# A minibinder against a Bifidobacterium Asp/Glu/hydantoin racemase

Target racemase: MKRIGMLTPSSNTILEPETFAMLSALPDVSVHFGRFSVTEITLSDKGVGQFDIEPMLTAARLLAEAKVDCIIWNGTSAGWLGEDSDAQLCASISQETGIPCSSVVLGQRELFRRLGVHAINLVDPYTEDVNVAIQRTFGAMGTTVAGWSSFNEHVNWNFSQFTRSQIKAKVQELMQQHPDADGIYAFCTNMKAADLAIWAEGRYGIPFIDSTALAVWEALRVIEYPNADRLAQQWGTMFNA

Starting minibinder: MRKLTVNEIAKAVAKRAKDDDSAYDLLPIYAQQNGLTPEQFAELMKLLPPVWDRVLERRAAGIDPASDDALIDELLS

The site is mostly helical. It centres on the target's Ile198 through Gly205, with Arg164, Lys168, Gln233 and Gln234 nearby. From helix 2 of the 77-residue binder, Asp21 and Asp25 form salt bridges, Tyr24 lies against target Trp199, Gly202 and Arg203, and Leu27 and Pro28 meet target Ile198. From helix 3, Phe41 and Met45 also cover Ile198, while Pro49 and Trp52 reach Arg203.

All structures and outcomes here are computed predictions, and none comes from an experiment.

## Helix 3 and the target's Arg203

Step 1 combines A17M, Q32S and P49W, and the modelled interface deteriorates sharply. Beforehand, binder Ala17 in helix 1 has no lasting target contact, Gln32 in helix 2 only grazes target Gln233, and Pro49 fits against the target from Gly202 to Gly205. The variant cannot be placed reliably. Tryptophan may be too bulky for the proline's niche, but the changes are not tested separately. The starting design stays.

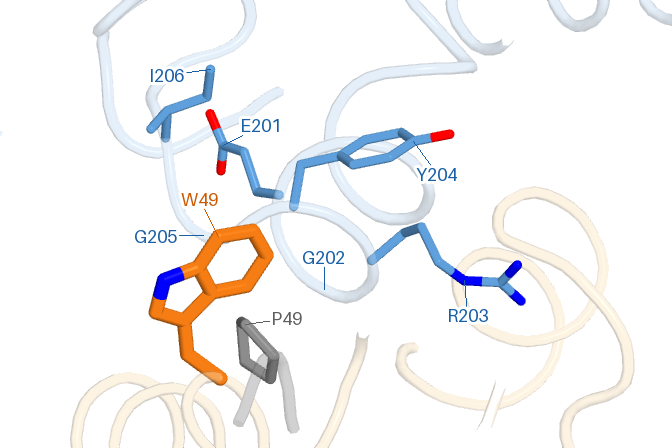
P49W overlaid on the earlier pose near target Glu201 to Ile206, with the old side chain gray, the new one orange and target residues blue. These views use one predicted model apiece and draw its polar contacts as dashes; a bond that most other predictions lack is treated as absent in the text.

Step 2 makes W52F, which improves the modelled interface. Phenylalanine rests against target Arg203 as tryptophan does, but the arginine's salt bridge passes from binder Asp21 to Asp53. The smaller ring may let the arginine settle closer to helix 3. This becomes the best design so far.

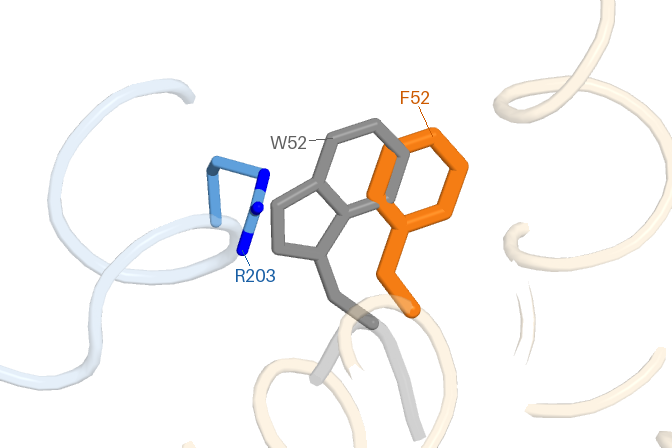
W52F beside target Arg203.

Step 3 brings L27M, M45F and P49A, with a large deterioration of the modelled interface. Binder Leu27 and Met45 normally cover target Ile198, and Pro49 meets the stretch around Gly202. With all of them replaced, no dependable pose emerges. Reshaping both patches probably spoils the fit, though no one change can be blamed, and none is kept.

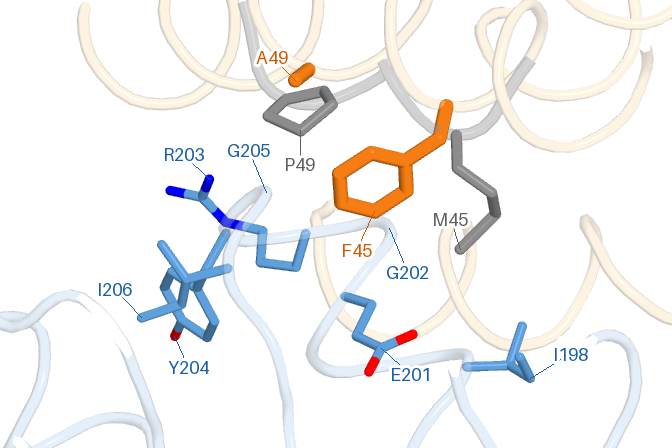
P49A and M45F on the earlier pose, with target Ile198 and Glu201 to Ile206.

In step 4, L56A, the modelled interface deteriorates. Leucine and alanine both only brush target Arg203 from helix 3, so the contacts do not explain the difference. The binder keeps Leu56.

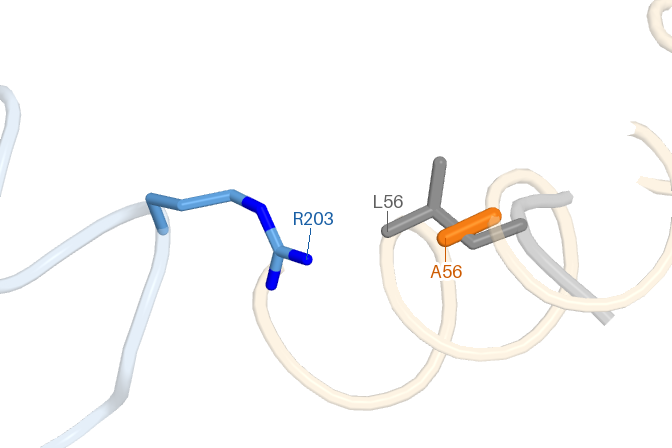
L56A near target Arg203.

## The binder's prolines and their neighbours

Step 5 is P28M, and the modelled interface deteriorates badly. Binder Pro28 nestles among target Ile198, Gln233 and Gln234, whereas the methionine variant has no well-defined placement. A long, flexible side chain may not fit where the compact ring does. Proline stays.

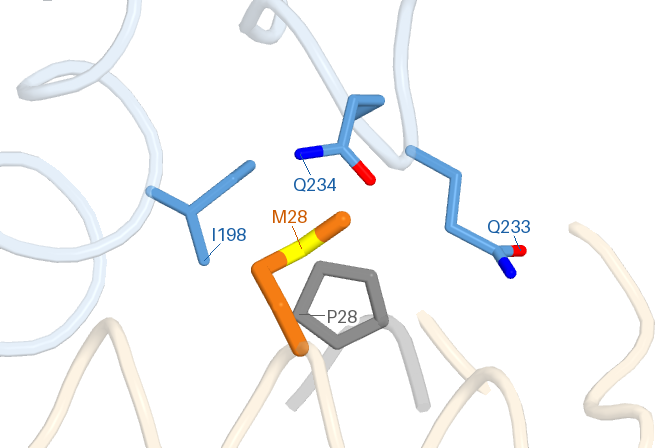
P28M on the earlier pose, among target Ile198, Gln233 and Gln234.

With P49E in step 6, the modelled interface deteriorates steeply. The binder's close fit along target Gly202 to Gly205 gives way to an uncertain pose, showing that one change at position 49 is enough to upset the prediction. Burying a carboxylate where the target helix ends is plausibly costly, and the change is dropped.

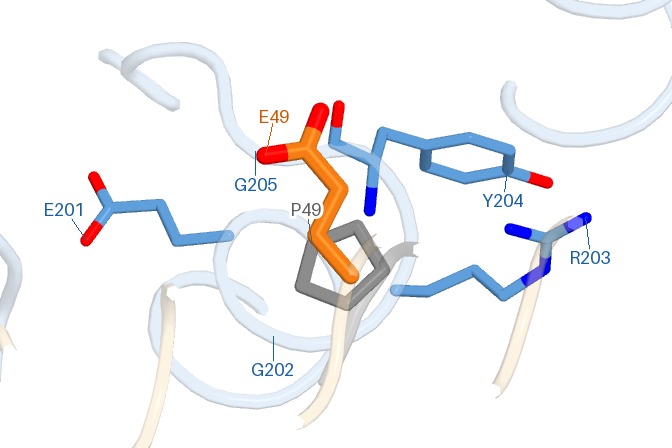
P49E on the earlier pose, facing target Glu201 to Gly205.

Step 7 tries F52L, and the deterioration of the modelled interface is large. Leucine fails to hold the phenylalanine's contact with target Arg203. Binder Asp21 also leaves target Trp199, and Pro49 leaves Gly202. New salt bridges join binder Asp20 to Arg203 and Asp21 to Arg164, and binder Leu36 gains a backbone hydrogen bond to Gln233. This suggests a shift into a less favorable pose, so Phe52 remains.

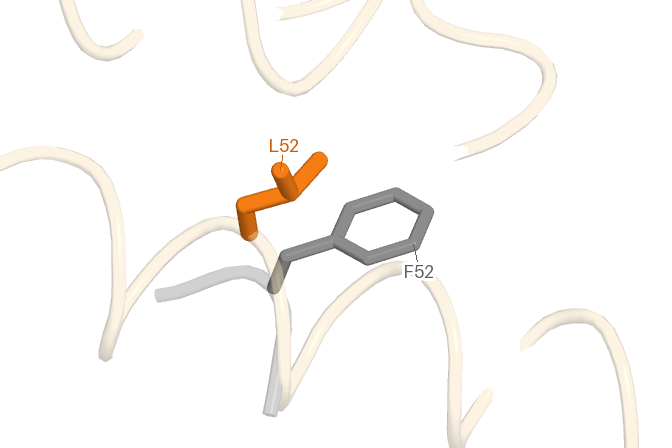
F52L with the old binder laid onto the new pose and no target residue close enough to draw.

## The surface around the target's Ile198 and Trp199

Step 8 groups D21Y, A31L and P49K. The modelled interface deteriorates severely. In the best design so far, binder Asp21 pairs with target Lys168 and both touches and hydrogen-bonds to Trp199, while Ala31 skims Gln233. The variant has no trustworthy pose and is set aside. Losing the acid, enlarging position 31 or putting lysine beside target Arg203 could each contribute.

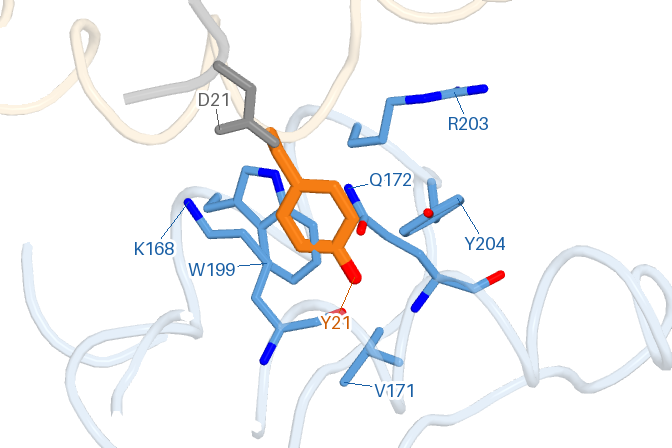
D21Y on the earlier pose, with target residues including Lys168, Trp199 and Arg203.

Step 9, M45V, makes the modelled interface deteriorate. Methionine spans from helix 3 to target Ile198 and Glu201, but valine reaches only Glu201. The shorter, branched side chain probably leaves the hydrophobic Ile198 less covered. Met45 is retained.

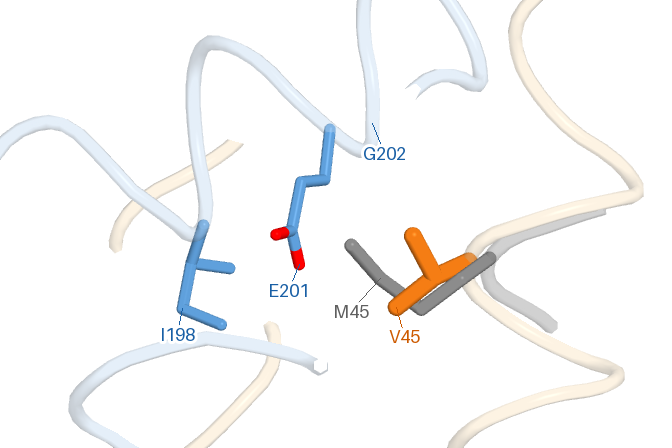
M45V with target Ile198, Glu201 and Gly202.

D21S follows in step 10, and the modelled interface deteriorates here too. Serine hydrogen-bonds to target Lys168 but gives up the salt bridge and the contacts with Trp199. A neutral hydroxyl seems only a partial substitute for a carboxylate, and the binder keeps Asp21.

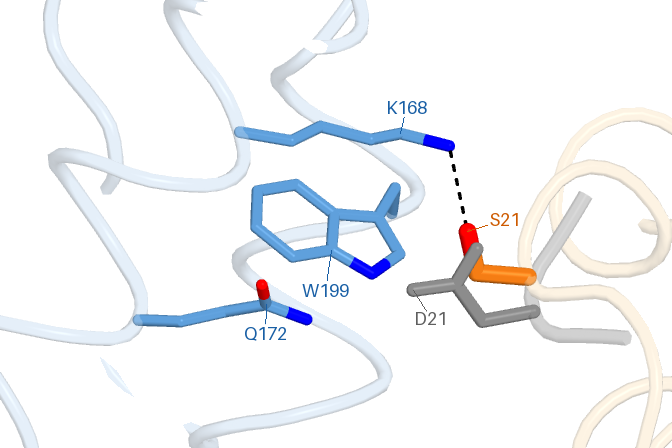
D21S with target Lys168, Gln172 and Trp199.

Step 11 joins P28I, M45I and P49K, and the modelled interface deteriorates greatly. The original binder residues cover target Ile198 and the stretch from Glu201 to Gly205, while their replacements yield no reliable pose. Each position has already proved sensitive alone, so the damage may be shared. Nothing is carried forward.

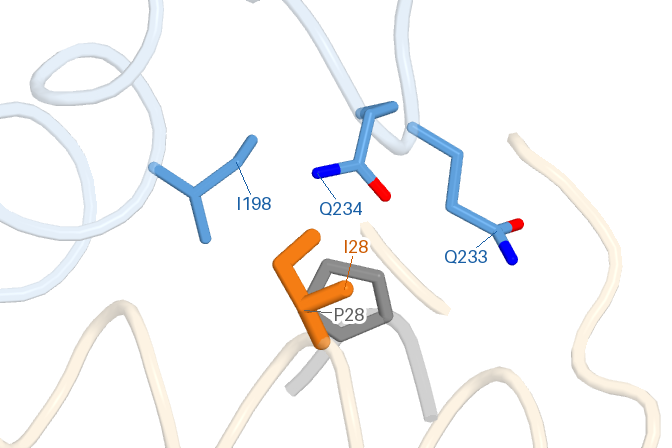
P28I on the earlier pose, beside target Ile198, Gln233 and Gln234.

## Around the target's Gly202 and Arg203

Step 12 combines F52M, D53N and L56Y, and the modelled interface improves. On the binder, Met52 preserves the packing against target Arg203, Asn53 offers it a hydrogen bond in place of a salt bridge, and Tyr56 lies against it where leucine only came close. Enclosing the arginine more fully may outweigh the lost charge pair, although no change is isolated. Together they give the new best design so far.

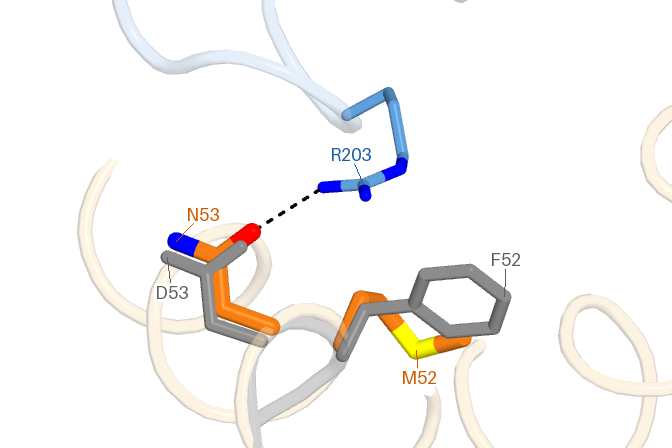
D53N and F52M around target Arg203.

Step 13 introduces L48W, with a sharp deterioration of the modelled interface. Binder Leu48 scarcely reaches target Gly202, and the tryptophan variant cannot be positioned with confidence. A light contact need not mean spare room, and the indole may crowd the target or the binder's own helices. Leucine stays.

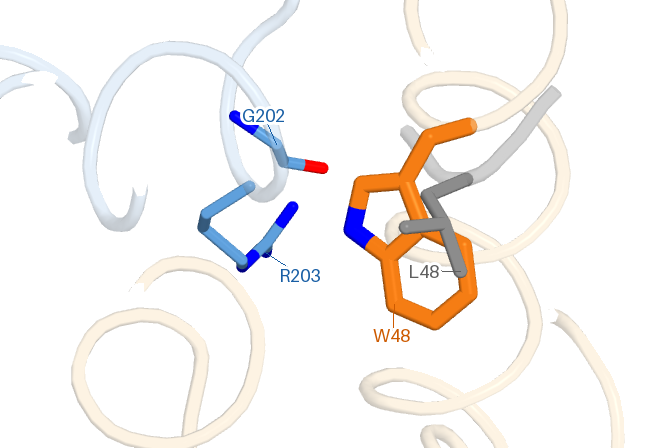
L48W on the earlier pose, near target Gly202 and Arg203.

## Across helices 2 and 3

After A31Q in step 14, the modelled interface deteriorates heavily. Glutamine, like alanine, only grazes target Gln233, but nearby binder Pro28 loses its packing against Gln233 and Gln234. The longer side chain may push this part of helix 2 away from the target. Ala31 is kept.

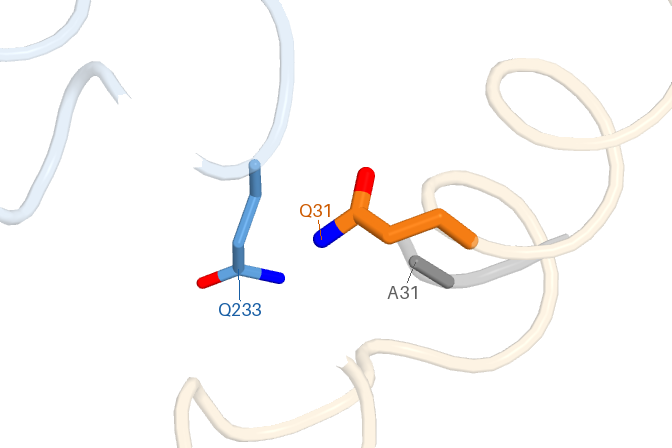
A31Q near target Gln233, with the old binder laid onto the new pose.

Step 15, M52I, leaves the modelled interface essentially unchanged. Isoleucine maintains the contact with target Arg203, though binder Pro28 slips off Gln233. Position 52 thus accepts several hydrophobic shapes. Leucine's poor showing in step 7 may reflect its geometry or its different neighbours at 53 and 56. The best design so far keeps Met52.

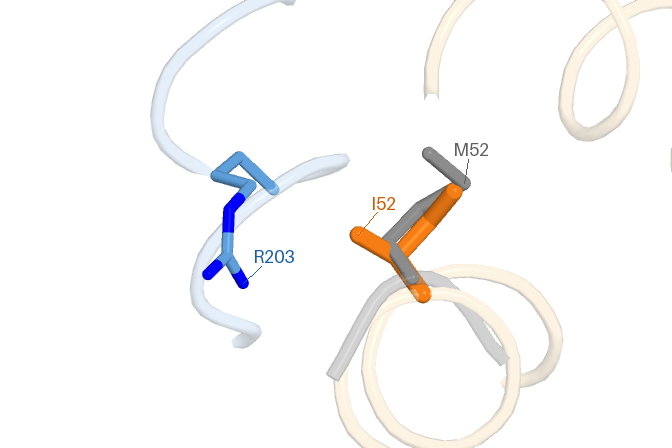
M52I beside target Arg203.

Step 16 applies D25N, F41Y and N53E, and the modelled interface deteriorates drastically. The changes remove the charge paired with target Arg164, add a hydroxyl to the ring against Ile198 and Gln233, and replace a hydrogen-bond partner of Arg203. With no credible pose to inspect, their effects cannot be separated, and all are discarded.

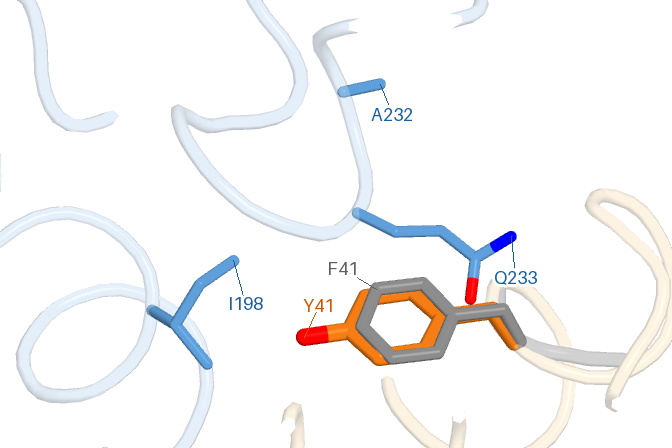
F41Y on the earlier pose, with target Ile198, Ala232 and Gln233.

Step 17 makes L27A, and the modelled interface deteriorates by a wide margin. Alanine lacks leucine's steady contact with target Ile198. The loss spreads, as binder Tyr24 parts from Arg203, Pro28 from Gln234 and Met45 from Glu201. Leu27 appears to help seat both helices, and it stays.

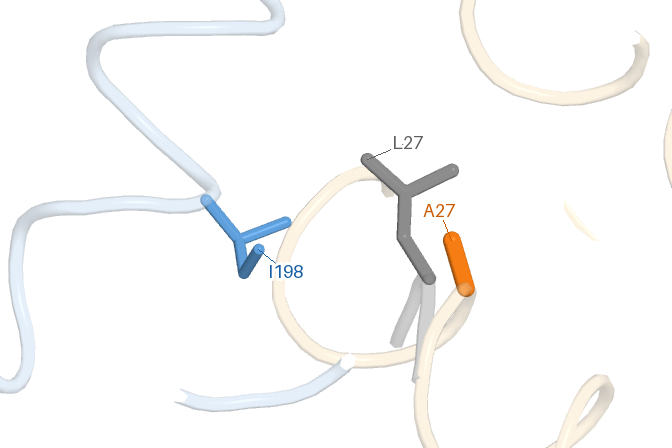
L27A opposite target Ile198.

Step 18 combines D25E, L27I and P49Y, and the modelled interface deteriorates strongly. Binder Glu25 keeps the salt bridge to target Arg164 and adds packing, and Ile27 still meets Ile198. Tyr49 touches target Arg203 to Gly205 but not Gly202. Elsewhere, binder Pro28 loses Gln233, Met45 loses Ile198, and Asn53 loses its hydrogen bond to Arg203. The tyrosine may wedge the surfaces apart, though the other changes could contribute. None is adopted.

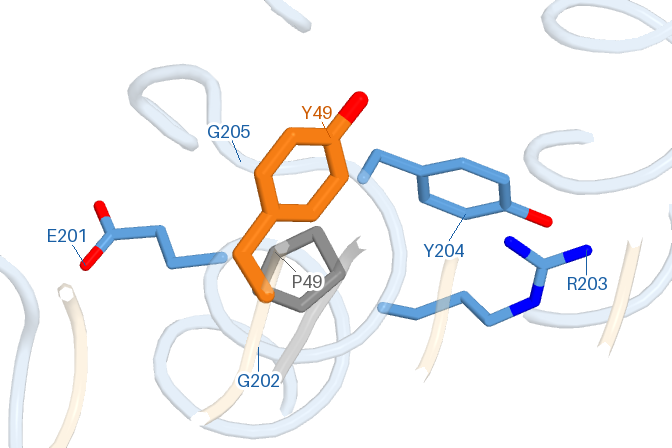
P49Y against target Glu201 to Gly205.

## The whole interface

The best design overall comes from step 12. It differs from the start by W52M, D53N and L56Y, and its modelled interface is greatly improved and confidently predicted.

Final minibinder: MRKLTVNEIAKAVAKRAKDDDSAYDLLPIYAQQNGLTPEQFAELMKLLPPVMNRVYERRAAGIDPASDDALIDELLS

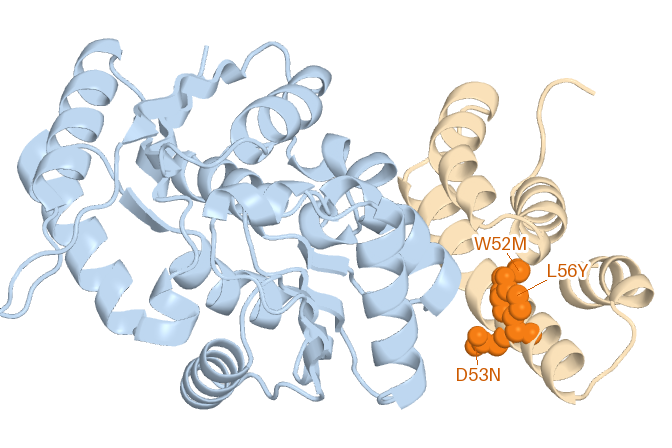
The final complex, with the target pale blue, the binder pale orange and the side chains that differ from the start as orange spheres.

The predictions favor a binder that covers target Ile198 with substantial hydrophobic side chains, here Leu27, Phe41 and Met45, and keeps compact prolines at 28 and 49. Acids face the target's positive charges, with Asp21 at Lys168 and Asp25 at Arg164, although only Asp21 is tested alone. Binder Tyr24 lies across target Trp199, Gly202 and Arg203 and is never varied.

The predicted gains come around target Arg203. The favored arrangement there is methionine or isoleucine at binder position 52, together with a hydrogen-bonding asparagine at 53 and a tyrosine at 56.

The predictions disfavor shortening binder Leu27 or Met45, serine at 21, alanine at 56, and leucine at 52 in the setting tried. They also disfavor added bulk at the lightly contacting positions 31 and 48, and every variant that replaces either interface proline fares much worse.